# Side-chain replacements in a minibinder for a Pelagibacter Gcp-like protein

The target is a Gcp-like domain-containing protein from Pelagibacter, and the binder is a helical miniprotein of 65 residues.

Target sequence: MTNLVIDAASDKIFFSIIKDSKSYTTEHSNSRENFDKLVKLLNKFLSEKDTNINQIKKIYINRGPGKFSSLRTSISIAKALSLANRIELVGFTSMDIKNINDYKKLIELDNEDKLTKDLINPVYSS

Starting binder: EKVSDSLMIRLIKEIVSVAEEIGKNPNASPEEKEKMKEKIKKALKEVFLKLSDSDAEEVADFLVN

The predicted pose of the binder on its target:
Amino acid sequence: MTNLVIDAASDKIFFSIIKDSKSYTTEHSNSRENFDKLVKLLNKFLSEKDTNINQIKKIYINRGPGKFSSLRTSISIAKALSLANRIELVGFTSMDIKNINDYKKLIELDNEDKLTKDLINPVYSS
Amino acid sequence: EKVSDSLMIRLIKEIVSVAEEIGKNPNASPEEKEKMKEKIKKALKEVFLKLSDSDAEEVADFLVN
């Protein structure tokens, strides 16, 4: 069972795969160039972890707090991936995790119905 | 690069550009917003061939509003 995390709310862009009890996280600088190729970077990450998008059960998307354009861009992409591939989309905020390596906690929070599943409303910081 | 990679890069650039434009001008006219949404929907469907028009509208509507 494989879940994907997309987190562009901070000064970095993080992708994470949560597989069983382990998570594999990569980071990229939060630059216009990396946002311009965001899905290319994601596809490379999935390939390096021998993962096909069709294997993803859920996408966890960080809805903030964060910069306006970063959140709208990343959430829009996550929505498109979710709808195009029929993958469940689940929102979280940075307050739901203690640090970037704590993405495994999202599974527990989701199972406890503590995460947002209906409306992905961004939380803008500035 | 493959054609799909080229279309993906164009889609992402359009999404980023629209997000920045809306941030600068949240009171854009309904006509301006509709033009932005049509560009995004077209790009989305070129990249995600299984994406329905209504699903593409949902993503574009979120991005613009």

The site is mostly helical. One stretch of the target, from R32 to N43, mixes charged and nonpolar side chains. Another, from F68 to A84, includes many small or hydrophobic residues along with R72 and K79, and the target's loop residues I120 and P122 lie nearby.

All structures and outcomes here are computed predictions, with no experimental support. Each mutant is compared with the parent, meaning the best design so far, and every replacement is in the binder.

## 1. K50I

Problem: Does K50I improve predicted affinity for the target?

Solution: No, predicted affinity is steady. The binder's loop lysine only grazes target A84, and isoleucine does the same, so the more hydrophobic side chain seems to find little extra surface to cover. The parent stays.

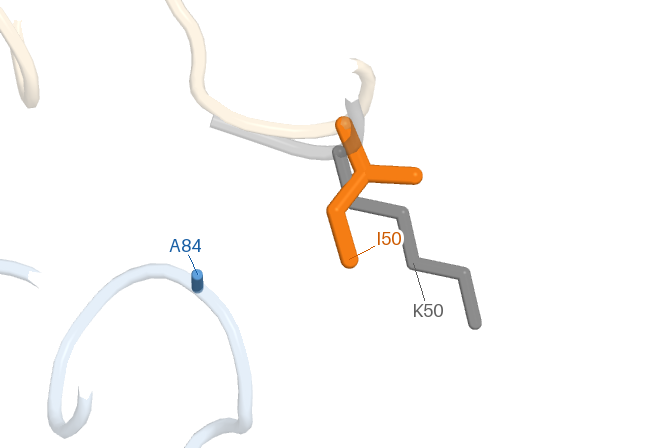
K50I beside target A84, with the old side chain in gray, the new one in orange and the target in blue. These views use one predicted model apiece and draw its polar contacts as dashes; some don't hold up in repeat predictions, and the text doesn't count them.

## 2. E20I/V59A

Problem: How does E20I/V59A compare with the parent?

Solution: It is predicted to underperform by a wide margin. In the parent, binder E20 forms a salt bridge with target R32, and binder V59 rests against target S76, K79 and A80. The mutant cannot be placed reliably on the target. Isoleucine cannot pair with a charge and alanine fills less space, so either replacement could be responsible. Neither is kept.

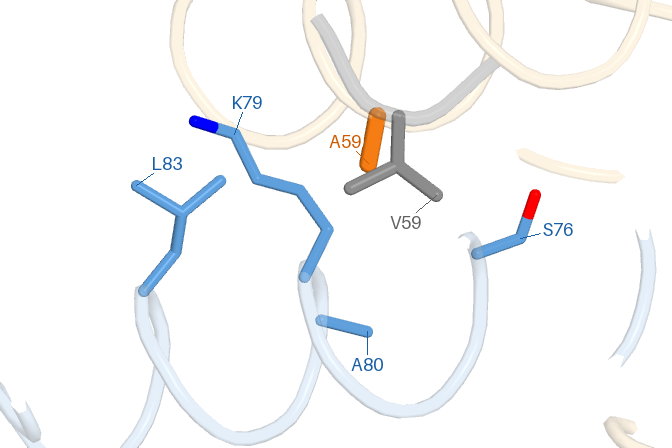
V59A with target S76, K79, A80 and L83.

## 3. I15R/N65L

Problem: Does I15R/N65L retain less predicted affinity than the parent?

Solution: Yes, it is predicted to retain far less. In the parent, binder I15 lies against target T73, and binder N65 makes a backbone hydrogen bond to target R72. The mutant has no trustworthy bound model. A long, charged arginine may fit poorly where isoleucine packs, but its effect cannot be separated from that of N65L. Both are dropped.

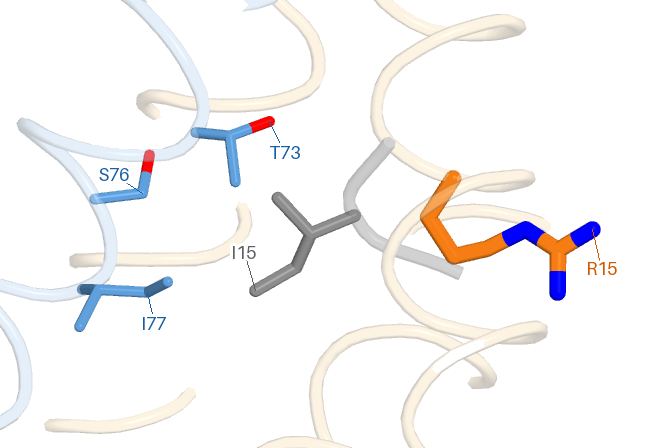
I15R with target T73, S76 and I77.

## 4. D55F

Problem: What does D55F do to predicted affinity?

Solution: It lowers predicted affinity sharply. Binder D55, in helix 3, sits against target L83. Phenylalanine might seem a natural partner for leucine, yet no dependable binding arrangement emerges. The ring may be too bulky, or the aspartate's charge may matter. D55 stays.

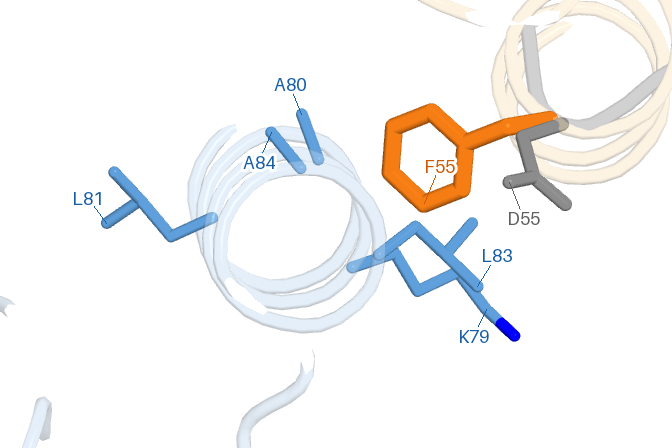
D55F with target K79, A80, L83 and A84.

## 5. E21D

Problem: Is E21D a predicted gain, a loss or neutral for binding?

Solution: Neutral, by prediction. Neither glutamate nor aspartate makes lasting contact with the target from this position in binder helix 1. Shortening the side chain while keeping its charge probably leaves the interface undisturbed. The parent is unchanged.

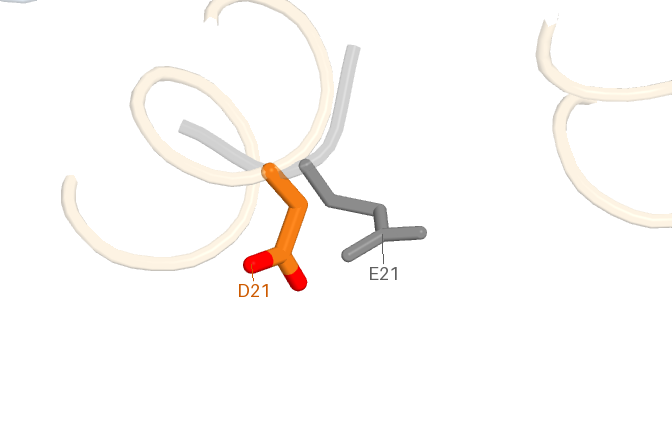
E21D, with no target residue near enough to draw.

## 6. G23E

Problem: Does G23E lose predicted affinity for the target?

Solution: No, it gains predicted affinity. Binder G23 hardly reaches target F68, whereas glutamate packs against it. Binder V16 also trades contact with target R32 for target T73. Glutamate's methylene groups plausibly give the aromatic ring a surface to rest on, and replacing glycine may steady helix 1. This mutant becomes the parent.

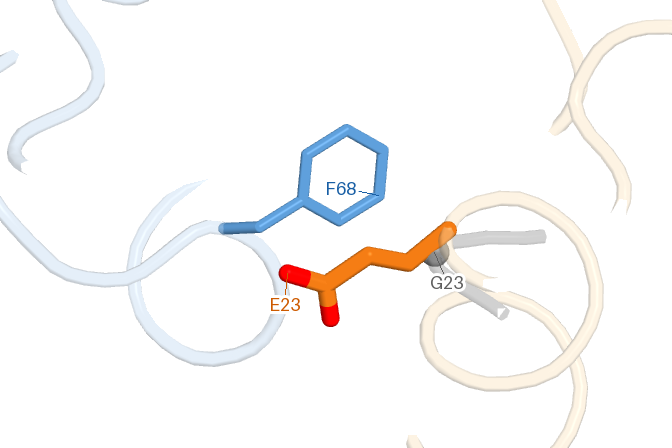
G23E with target F68.

## 7. V59L

Problem: Is V59L expected to improve affinity?

Solution: No, expected affinity drops steeply. Binder V59 fits against target S76, K79 and A80, but leucine keeps only K79. In helix 1, binder I15 and V16 lose target T73 and binder A19 loses target S69, while new packing appears at target R32 and D36. The longer side chain may fit poorly against small target residues and shift the whole binder. V59 stays.

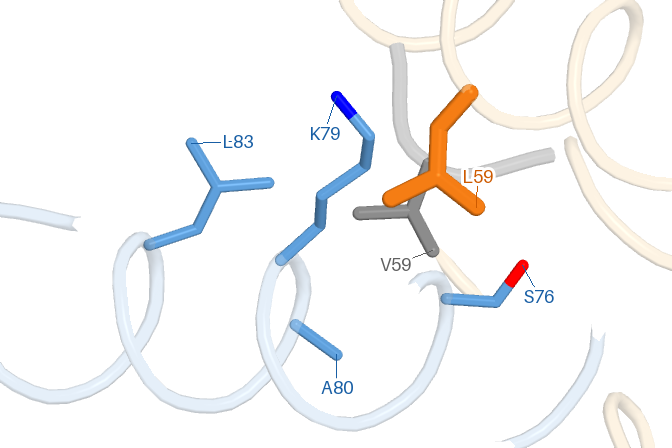
V59L with target S76, K79, A80 and L83.

## 8. F48I

Problem: How does F48I measure up against the parent?

Solution: It is predicted to fall far short. From a binder loop, F48 covers a hydrophobic patch made of target A80, L81 and A84. With isoleucine, the binder's placement becomes uncertain. Hydrophobicity alone appears insufficient here, perhaps because a branched side chain lacks the ring's reach and breadth. F48 stays.

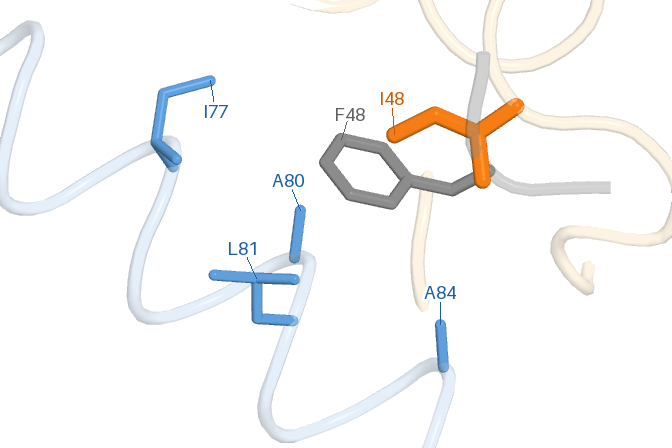
F48I with target I77, A80, L81 and A84.

## 9. D5E

Problem: Does D5E hold less modelled affinity than the parent?

Solution: Yes, its modelled affinity is lower. In this parent, binder D5 lies against target K40 and forms a salt bridge with it. Glutamate loses that pairing and merely brushes target N43. Binder V16 gains contact with target R32 and binder E58 pairs with target K79, apparently without making up the difference. Since the charge is unchanged, side-chain length probably matters. D5 stays.

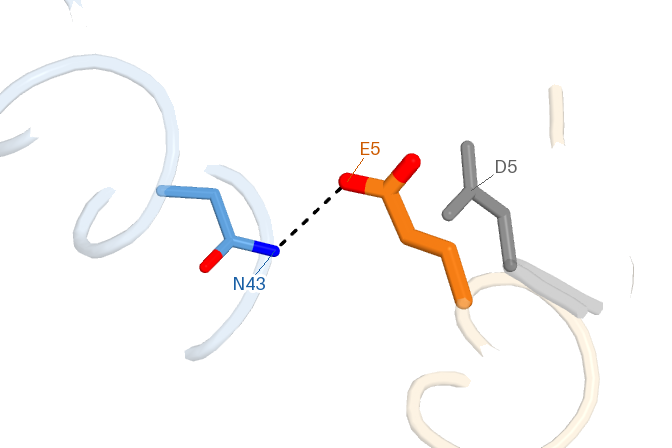
D5E with target N43.

## 10. D55S

Problem: What effect does D55S have on computed affinity?

Solution: It lowers computed affinity. Serine touches target L83 as aspartate does, so the contacts do not explain the loss. Both serine and phenylalanine remove a negative charge and fare worse, which suggests that the charge contributes. The parent keeps D55.

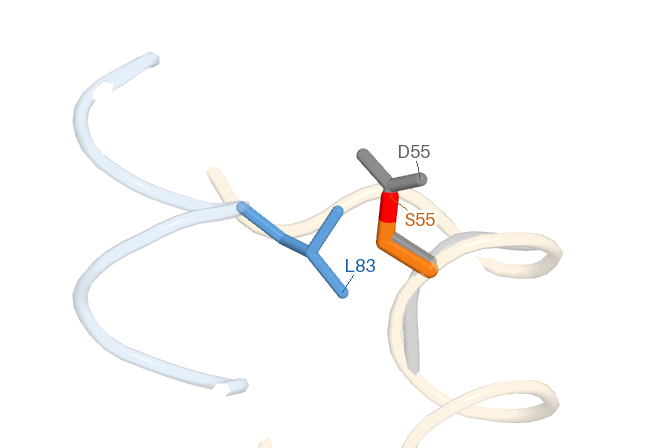
D55S with target L83.

## 11. F48L

Problem: Should F48L be labelled gain, loss or neutral for predicted binding?

Solution: A large predicted loss. Leucine keeps target A84 and picks up target L83, but gives up A80 and L81. In helix 1, the binder loses its contacts with target S69 and T73 and gains packing against target R32. Together with F48I, this suggests that the aromatic ring helps seat the entire binder. The replacement is discarded.

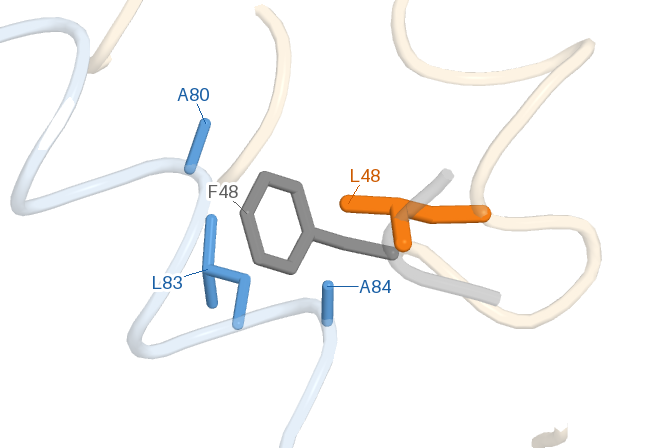
F48L with target A80, L83 and A84.

## 12. E1N/S6E

Problem: Is E1N/S6E predicted to lose affinity?

Solution: No, it is predicted to gain affinity. Neither binder position touches the target consistently, before or after, so direct contacts offer no explanation. Glutamate near the start of a helix can stabilize it, but that is conjecture here, and neither replacement can be credited alone. Both join G23E in the new parent.

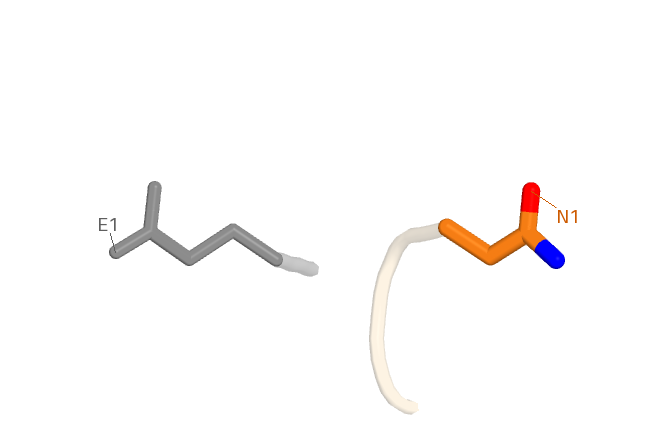
E1N, with no target residue close enough to show.

## 13. K50V

Problem: Does K50V improve the binder's modelled affinity?

Solution: No, modelled affinity drops. Binder K50 now rests on target A84, and so does valine. The lost contacts are in helix 1, where binder D5, I9 and I12 no longer pack against target K40, K37 and T73, respectively. A subtle shift in placement is possible, but with K50I neutral in an earlier parent, the cause is unclear. K50 stays.

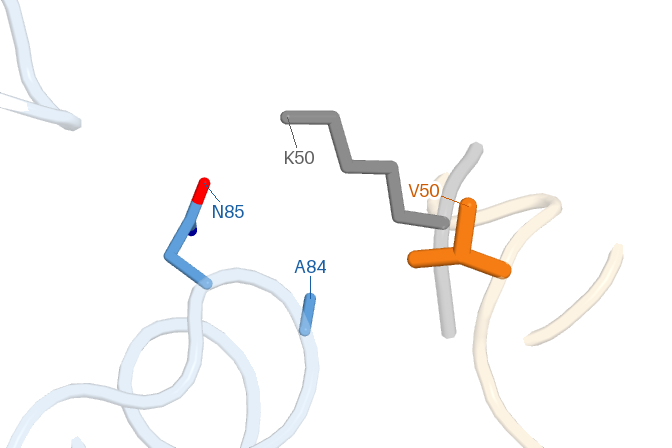
K50V with target A84 and N85.

## 14. L63W

Problem: How does L63W fare relative to the parent?

Solution: It is expected to underperform badly. Binder L63, in helix 3, packs against target R72 and makes a backbone hydrogen bond to it. The tryptophan mutant yields no convincing complex. Its much larger ring may crowd the target arginine and disturb the close approach that the hydrogen bond requires. L63 stays.

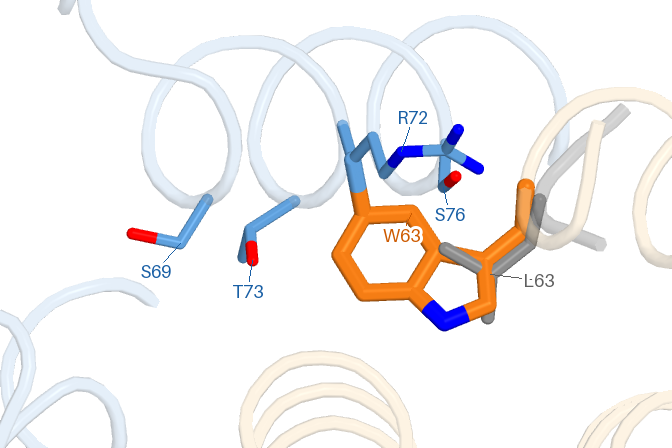
L63W with target S69, R72, T73 and S76.

## 15. L7A

Problem: Is L7A expected to retain less affinity than the parent?

Solution: No, it is expected to retain about the same. Neither residue has a persistent target contact. Alanine suits helices well, so it can probably stand in for leucine at this position in binder helix 1. With no clear gain, the parent keeps L7.

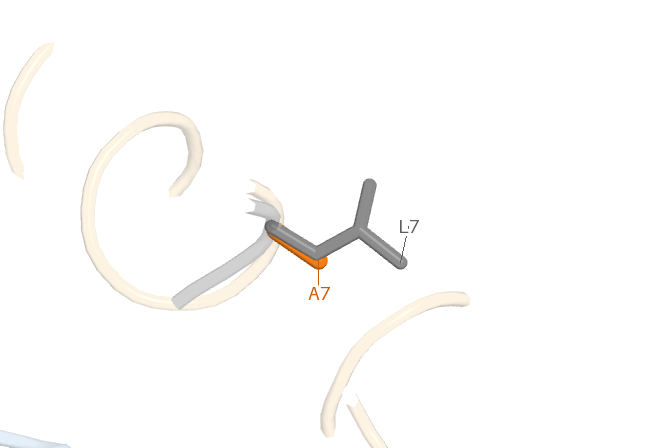
L7A, with no target residue within drawing distance.

## 16. I12R

Problem: What happens to predicted affinity with I12R?

Solution: Predicted affinity falls greatly. Binder I12 nestles among target D36, L38, V39, T73 and I77. Arginine keeps only D36, without forming a salt bridge. Binder I9 also loses target K37, and binder K13 loses target D36. The space is probably too confined for a long, charged side chain. The parent is unchanged.

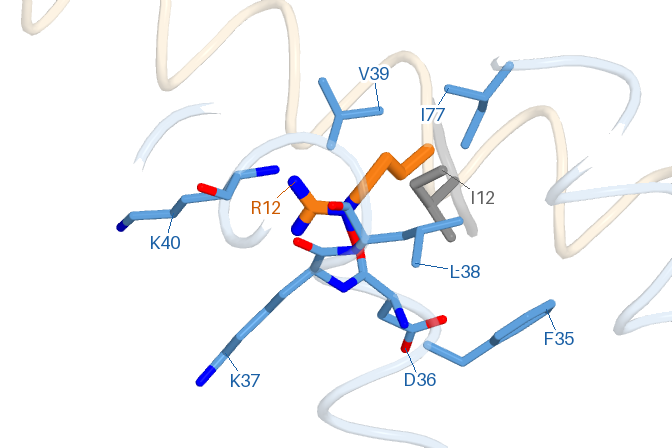
I12R with target D36, K37, L38, V39 and I77.

## 17. I12S

Problem: Does I12S count as gain, loss or neutral for modelled binding?

Solution: A modelled gain. Serine gives up isoleucine's hydrophobic packing, sits against target D36 and K37, and hydrogen-bonds to the backbone of target L38 and V39. Binder M8, I9 and L11 gain contacts with target N43, K40 and V39, respectively. Unlike arginine, this small polar residue seems to satisfy the target's backbone while letting helix 1 settle closer. This mutant becomes the parent.

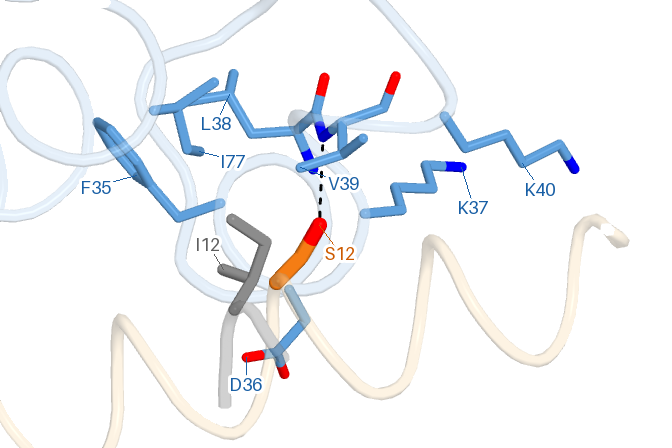
I12S with target D36, K37, L38, V39 and I77.

## 18. I15L/F62Y

Problem: Does I15L/F62Y lose computed affinity?

Solution: No, computed affinity is preserved. Binder L15 keeps target I77 but loses target T73. Binder Y62 keeps the backbone hydrogen bond to target R72 and the packing against target R72, I75, K79 and P122, losing S76. Binder E58 gains a salt bridge with target K79. These conservative replacements may each be tolerated, or their effects may cancel. Neither is kept.

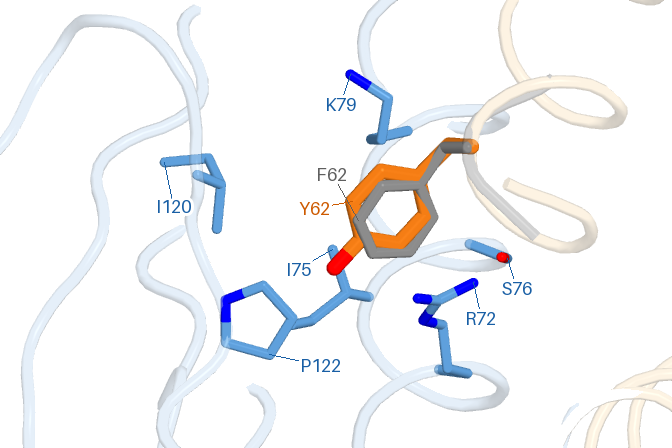
F62Y with target R72, I75, S76, K79, I120 and P122.

## The best design

The best design is the parent from mutant 17, which carries E1N/S6E/I12S/G23E. It is predicted to be far better than the starting binder, and its interface is modelled with confidence.

Final binder: NKVSDELMIRLSKEIVSVAEEIEKNPNASPEEKEKMKEKIKKALKEVFLKLSDSDAEEVADFLVN

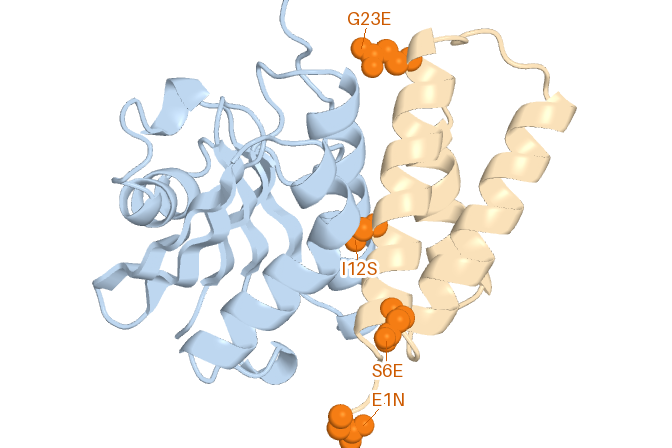
The whole final complex, with the target in pale blue, the binder in pale orange and the side chains that differ from the start as orange spheres.

## What this target wants from a binder

Along binder helix 1, the predictions favor a small hydrogen-bonding serine at position 12, facing the backbone of target L38 and V39. They prefer aspartate to glutamate at position 5, opposite target K40, and glutamate to glycine at position 23, against target F68. Between these, binder I15 and V16 supply nonpolar packing around target T73, and binder E20 pairs with target R32, although no mutant isolates their contributions. Away from the interface, E1N/S6E is favored as a pair.

In the binder's later loop and helix 3, the predictions favor aromatic F48 over target A80, L81 and A84, acidic D55 beside target L83, compact V59 against target S76 and A80, and L63 at target R72. Phenylalanine or tyrosine at binder position 62 keeps much the same contacts.

The predictions argue against arginine at binder position 12, leucine or isoleucine at 48, removal of the aspartate at 55, and added bulk at 59 or 63. Valine at 50 is also disfavored, for unclear reasons. Overall they favor a close match of size and shape, since even D5E, F48L and V59L, which look conservative, reduce predicted binding.